Student: How does a small protein grip a surface that mixes greasy side chains with exposed backbone and scattered charges? The target is a gene transfer agent family protein from Pseudomonadota, and the binder is a helical minibinder of 89 residues.

Target: MEARHPSRVAIRREVQMASDATTFRTFFGDRERVLKLNPNLAMELERATGTGISTLSKRVFGAQFYYRDLTETIRLGLIGGGETPERAAELIRTYVTDRPLSEVVPLAAGVLSALMLGSKPDEATPDDA

Starting binder: MSLLERAKELLENPSEENKEKFKKAAKKASLKEKREVVQNIVKFYHERLKKLKKEKEKAKDNKESEEKVEELIKALLKALNQILIALVE

Backbone model:
Amino acid sequence: MEARHPSRVAIRREVQMASDATTFRTFFGDRERVLKLNPNLAMELERATGTGISTLSKRVFGAQFYYRDLTETIRLGLIGGGETPERAAELIRTYVTDRPLSEVVPLAAGVLSALMLGSKPDEATPDDA
Amino acid sequence: MSLLERAKELLENPSEENKEKFKKAAKKASLKEKREVVQNIVKFYHERLKKLKKEKEKAKDNKESEEKVEELIKALLKALNQILIALVE
């Protein structure tokens, strides 16, 4: 009996996402999740927050953020990690809304730092000093 | 001491001294060392926060104790911010 069922496709997607250079893996809500801003989602985040990614990152890391800076970063990161837009919005309502900012800021900061610096140990050029 | 170990030290014991030690190390650090911090520091932050939230729950019947734990939670978040700023500077 040939067993061509969906698990083979799911395995390939999992491996593909784990190889991305700007992923942020974190426990979120009820399980470990991967968040990522691909280029299109990063540009959408810029539109949603009214500023470029570098300035947004400085706002978040420097504690000068607007609330929407945090929630849109996480929401779009969830979408880039594989959630549908509808599910990502539900995850924000369930696990981010009304939570202390001490829990929310690190999630947004993780997404932005992975985008800014990379999150894989693969070779980048070593001449950044 | 690795850059990640210095970041963890700053989160565990926030102080101006530990902040300045981290900033100096980060300026000299390779991109690989900075990525190691990015990969790990938010998880370490969450582990610390979880412990502090348990301490806050245990202190809920003593206002002075609860306020001291809340100050530690604020210091933890401030230390994370200091780490991340130093990495992108």
């Amino acid at each position: 009996m040939e067993a061509r069922h969906p698990s083979r496709v799911a395995i390939r997607r999992e491996v593909q996402m784990a190889s991305d250079a700007t992923t942020f893996r974190t426990f979120f809500g009820d399980r470990e999740r991967v968040l990522k801003l691909n280029p299109n989602l990063a540009m959408e985040l810029e539109r949603a927050t009214g500023t470029g990614i570098s300035t947004l990152s400085k706002r978040v890391f420097g504690a000068q953020f607007y609330y929407r800076d945090l929630t849109e970063t996480i929401r779009l990161g969830l979408i880039g990690g594989g959630e549908t837009p509808e599910r990502a919005a539900e995850l924000i309502r369930t696990y981010v809304t009304d939570r202390p900012l001490s829990e929310v800021v690190p999630l947004a900061a993780g997404v932005l730092s992975a985008l800014m610096l990379g999150s894989k140990p693969d070779e980048a050029t070593p001449d950044d000093a | 001491m690795s850059l990640l170990e210095r970041a963890k030290e700053l989160l565990e014991n926030p102080s101006e001294e530990n902040k300045e030690k981290f900033k100096k190390a980060a300026k000299k650090a390779s991109l690989k060392e900075k990525r190691e911090v990015v990969q790990n520091i938010v998880k370490f932050y969450h582990e610390r926060l979880k412990k502090l939230k348990k301490e806050k729950e245990k202190a809920k019947d003593n206002k002075e104790s609860e306020e001291k734990v809340e100050e530690l939670i604020k210091a933890l978040l401030k230390a994370l911010n200091q780490i991340l700023i130093a990495l992108v500077e």

Tutor: It has to cover the nonpolar parts without leaving buried polar groups unpaired, and that job falls to its third and fourth helices. The structures here are computed rather than measured, so every effect on binding is a prediction. Each step mutates the reference, meaning the best binder so far, and is compared with it.

Student: What does R35L do, in helix 3?

Tutor: By the model, it makes binding far less likely. The binder's Arg35 hydrogen-bonds to the backbone of target Leu117 and lies against Gly118. With leucine, the binder has no reliable placement. A leucine side chain cannot donate that bond, which may explain the loss.

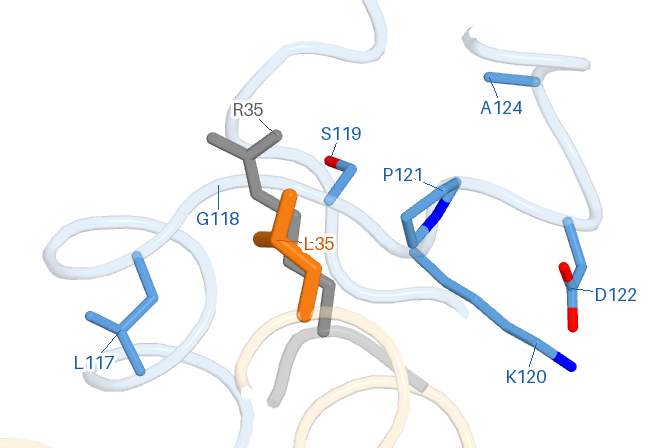
R35L near target Leu117, Gly118 and Ser119, with the old side chain gray, the new one orange and target residues blue. In every panel, a dashed line is a polar contact in that particular model; the description keeps to bonds found in a majority of the models.

Student: What about L31V in helix 3 with L87K in helix 4?

Tutor: The pair is much less likely to bind, and the predicted arrangement is uncertain. In the reference, binder Leu87 rests on target Leu117, which binder Leu31 only grazes. A charge against that greasy side chain is a plausible cause, though the mutations are not separated.

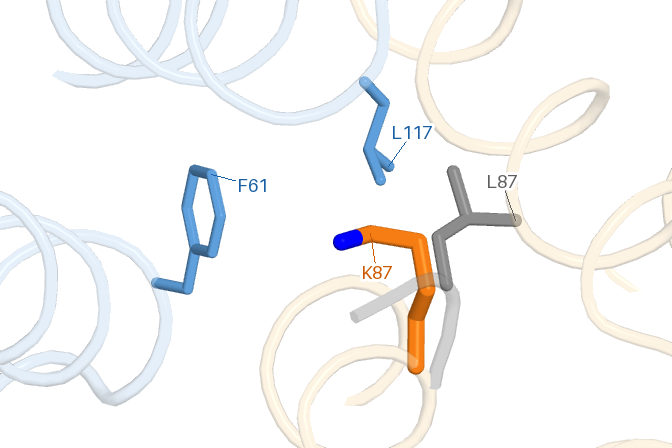
L87K with target Phe61 and Leu117.

Student: And H46N, in helix 3?

Tutor: The model finds this more likely to bind, so it becomes the reference. Binder His46 brushes target Thr26, Glu103, Pro106 and Leu107, while the smaller asparagine brushes only Thr26 and Pro106. Such light contacts do not explain the gain.

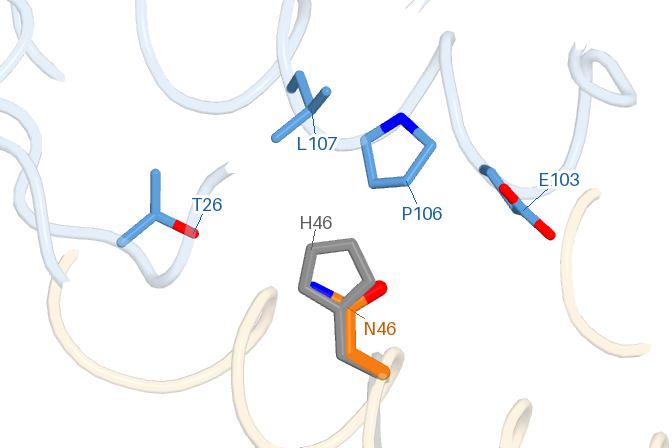
H46N among target Thr26, Glu103, Pro106 and Leu107.

Student: How do V38R and V42N fare, in the same helix?

Tutor: Binding is predicted to be far less likely. Binder Val38 nestles among target Ser113, Ala114, Leu117 and Ser119, and arginine loses Ser119. Binder Val42 meets target Phe24 and Pro106; asparagine keeps Phe24 but trades packing against Pro106 for a hydrogen bond to its backbone. Binder Leu84 also leaves target Ala109. That bond probably cannot repay the cost of stripping water from polar side chains.

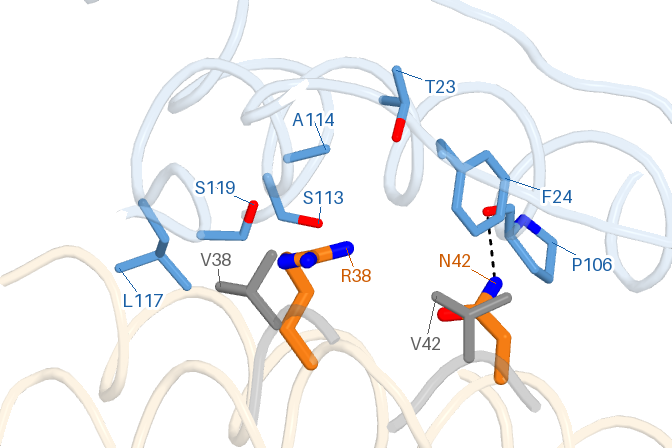
V38R and V42N with target Phe24, Pro106, Ser113 and Leu117.

Student: What comes of R35V with I85V?

Tutor: That design is much less likely to bind, by the model. Binder Val35 touches target Gly118 and Ser119 but lacks arginine's bond to Leu117. In helix 4, Val85 keeps isoleucine's contact with target Phe61 and loses Lys58. Other contacts appear, but binder Asn81, Leu84 and Leu87 lose packing. The missing hydrogen bond is again a suspect, although either mutation could contribute.

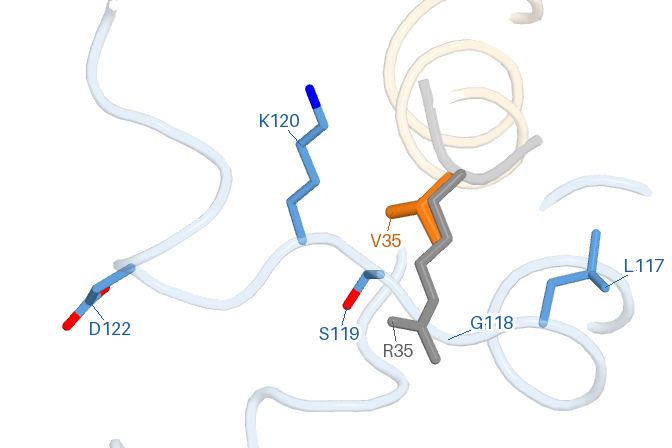
R35V beside target Leu117, Gly118 and Ser119.

Student: And K32R in helix 3 with L77T in helix 4?

Tutor: These make binding far less likely, and the model gives no dependable complex. In the reference, binder Lys32 touches target Asp122, and binder Leu77 covers target Val105. Arginine preserves the charge, so I suspect the smaller, more polar threonine, but this step cannot settle it.

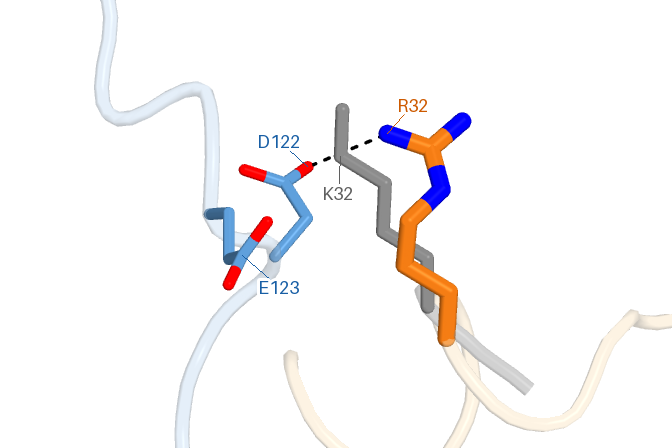
K32R near target Asp122 and Glu123.

Student: What does I73L do, in helix 4?

Tutor: It leaves the design less likely to bind in the prediction. Binder Ile73 skims target Ser102, whereas leucine has no consistent contact. Farther away, binder Gln39 loses its hydrogen bond to the backbone of target Ser119. The altered branching may shift how the helices sit.

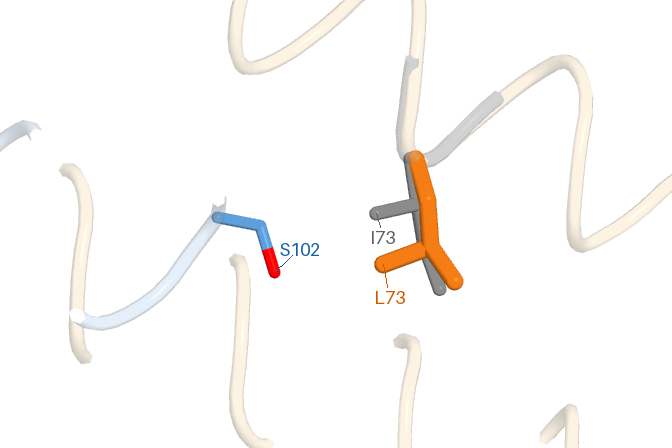
I73L with target Ser102.

Student: What about N46F with L84F?

Tutor: Together they make binding more likely, by the model, and both enter the reference. Where asparagine made only glancing contact, binder Phe46 lies against target Glu103, Pro106 and Leu107. In helix 4, Phe84 keeps leucine's contacts with target Phe61 and Ala109 and adds Ser113. Binder Leu77 gains target Pro106, while binder Leu49 loosens from target Glu103. The rings plausibly cover more nonpolar surface, but neither can take the credit alone.

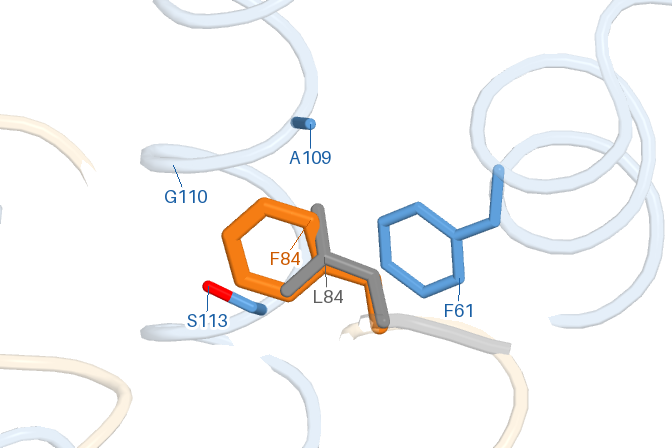
L84F among target Phe61, Ala109, Gly110 and Ser113.

Student: How about R35K and Y45E, both in helix 3?

Tutor: The model rates binding far less likely. Binder Lys35 touches target Leu117 and forms a salt bridge with Asp122, but lacks arginine's backbone bond. Binder Glu45 keeps target Pro106 but loses tyrosine's packing and backbone hydrogen bond at Ser102. Binder Gln39 also switches from target Ser119 to the backbone of Thr23 and Arg25. The new polar contacts apparently cannot replace the old ones.

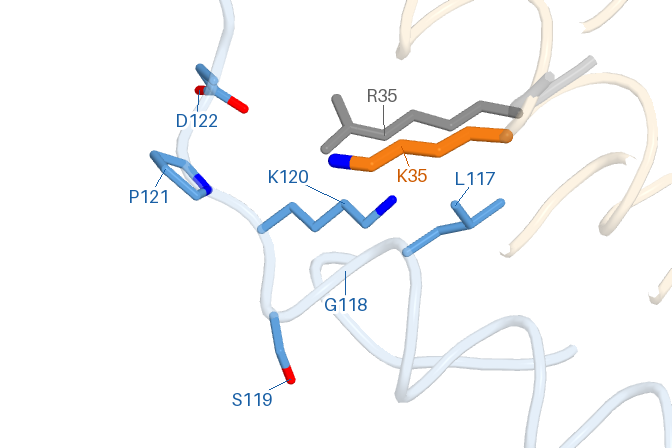
R35K with target Leu117, Gly118 and Asp122.

Student: What happens with I85K?

Tutor: Binding is predicted to be about as likely as before, and the reference stays. Binder Ile85 leans on target Phe61, which lysine scarcely reaches. The position may lie at the rim, where a charge can stay in water.

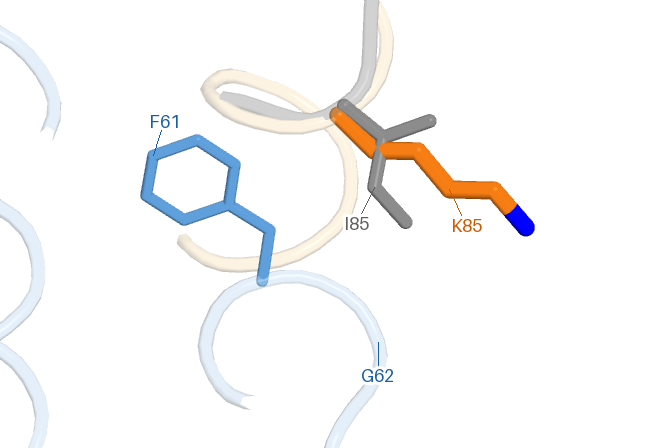
I85K beside target Phe61 and Gly62.

Student: And V42F?

Tutor: It is far less likely to bind, by the model. Binder Phe42 retains valine's contacts with target Phe24 and Pro106 and adds Ala109 and Gly110. However, binder Val38 loses target Ala114 and Ser119, and binder Phe46 loses target Glu103. The ring seems to wedge its neighbours away from the surface.

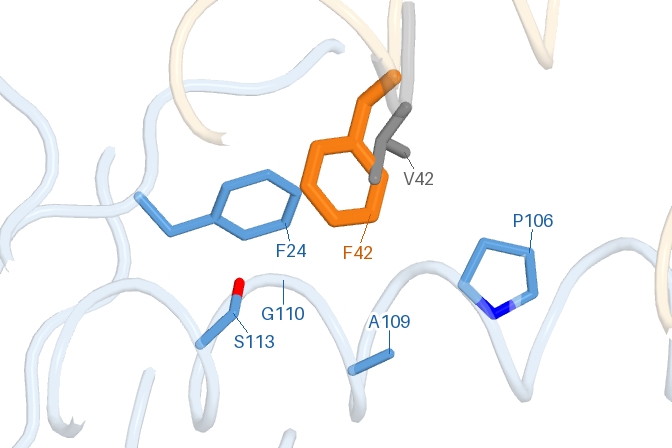
V42F among target Phe24, Pro106, Ala109 and Gly110.

Student: What do K78A and I85Y do, in helix 4?

Tutor: They leave the computed likelihood of binding essentially unchanged, and neither is kept. Neither lysine nor alanine at binder position 78 has a lasting target contact. Binder Tyr85 keeps target Phe61 and adds Gly62 without evident benefit, which also fits a tolerant rim position.

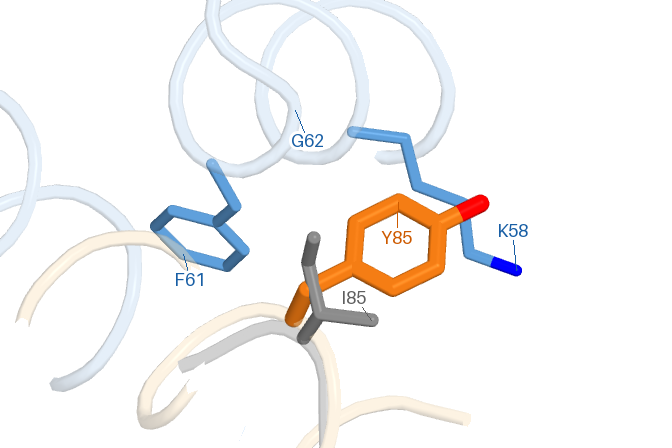
I85Y near target Lys58, Phe61 and Gly62.

Student: How does V42M fare with N81F?

Tutor: Binding becomes much less likely in the model. Binder Met42 meets target Phe24 and Pro106, as valine does. In helix 4, Phe81 exchanges asparagine's contact with target Phe61 for Ala63, Phe65 and Val105. That helix gains other contacts too, but binder Val38 loses target Ala114 and Ser119, and binder Gln39 loses its backbone bond. The echo of V42F suggests crowding at position 42, though Phe81 may share the blame.

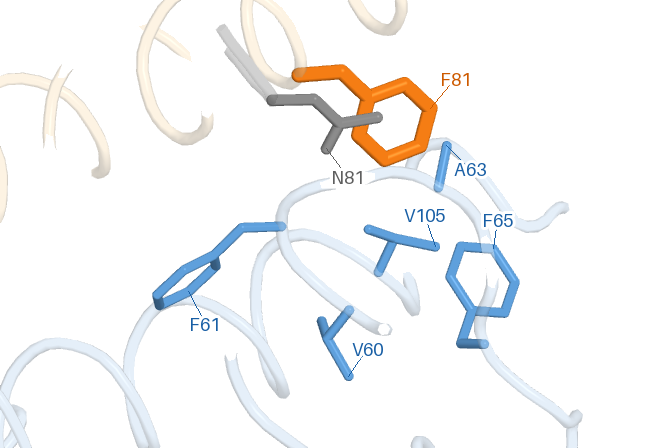
N81F with target Phe61, Ala63, Phe65 and Val105.

Student: What about F46D?

Tutor: The prediction makes it less likely to bind. Binder Asp46 gives up the ring's contacts with target Glu103, Pro106 and Leu107 and merely grazes Thr26. Binder Leu77 also slips off target Pro106. Lost packing and a negative charge near target Glu103 could both matter. This favors phenylalanine over aspartate, but does not show which mutation drives the earlier paired gain.

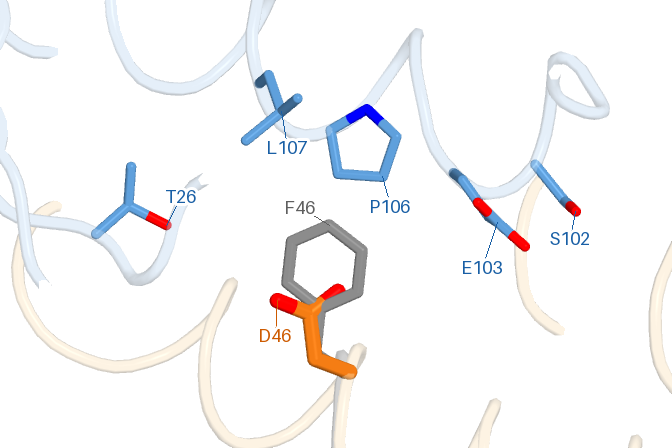
F46D among target Thr26, Glu103, Pro106 and Leu107.

Student: And L49H, in helix 3?

Tutor: It is about equally likely to bind, by the model, so leucine stays. Binder Leu49 lightly touches target Ser102 and Glu103, whereas histidine hydrogen-bonds to Ser102 and rests against Glu103. That bond may simply replace one with water.

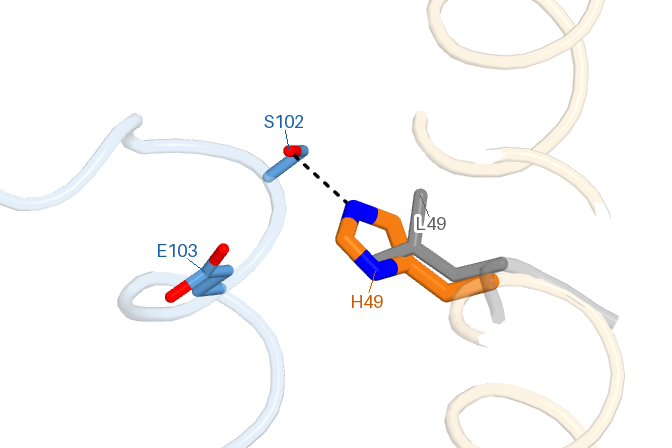
L49H beside target Ser102 and Glu103.

Student: What comes of N81W with F84W?

Tutor: The model finds binding far less likely. Binder Trp81 leaves target Phe61 for Ala63, Phe65 and Val105. Binder Trp84 keeps target Phe61 and Ala109 but swaps Ser113 for Pro106. Binder Gln39 loses its backbone bond, binder Leu77 moves from target Pro106 to Ser102, and binder Ile85 loses target Phe61. Together the tryptophans may be too bulky for the binder to sit as before.

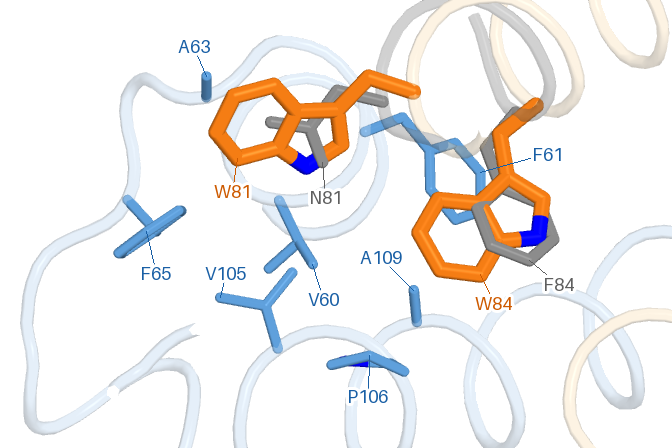
N81W and F84W with target Phe61, Phe65, Val105, Pro106 and Ala109.

Student: Which design is best overall?

Tutor: The one carrying H46F and L84F relative to the start. By the model, it is far more likely to bind than the starting binder, and its interface is predicted with confidence.

Its sequence: MSLLERAKELLENPSEENKEKFKKAAKKASLKEKREVVQNIVKFYFERLKKLKKEKEKAKDNKESEEKVEELIKALLKALNQIFIALVE

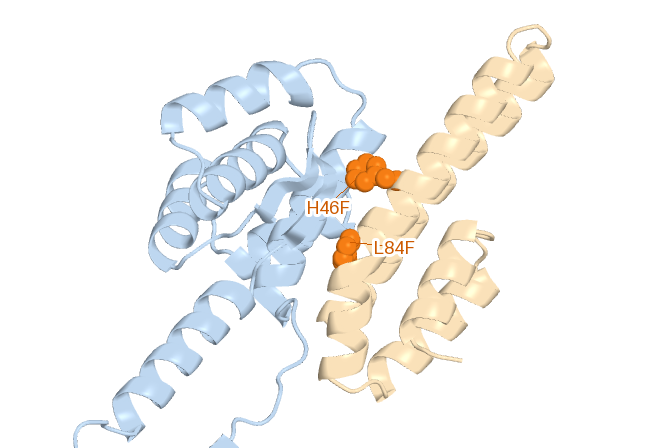
The whole final complex, with the target pale blue, the binder pale orange and the changed side chains, Phe46 and Phe84, as orange spheres.

Student: So what does this target want from a binder?

Tutor: The predictions favor a closely fitted nonpolar centre. Compact binder Val38 and Val42 sit against target Leu117, Phe24 and Pro106. Binder Phe46 and Phe84, favored as a pair, cover target Pro106, Leu107, Phe61 and Ala109. Binder Leu77, Leu80, Leu87 and Val88 extend that greasy face, although their separate contributions are unknown.

Around it, the predictions favor hydrogen bonds to the target's backbone: binder Arg35 to Leu117, binder Gln39 to Ser119, and binder Tyr45 to Ser102. Binder Lys53 adds a salt bridge to target Glu103. Binder positions 49 and 85 tolerate the replacements tried, while 73 prefers isoleucine to leucine.

In the binder, the predictions argue against replacing Arg35, enlarging Val42 or putting aspartate at 46. Paired mutations also caution, less specifically, against polar or charged residues at 38, 42, 77 and 87, glutamate at 45, large rings at 81 and tryptophan at 84. An added contact seems worthwhile only when the surrounding fit survives.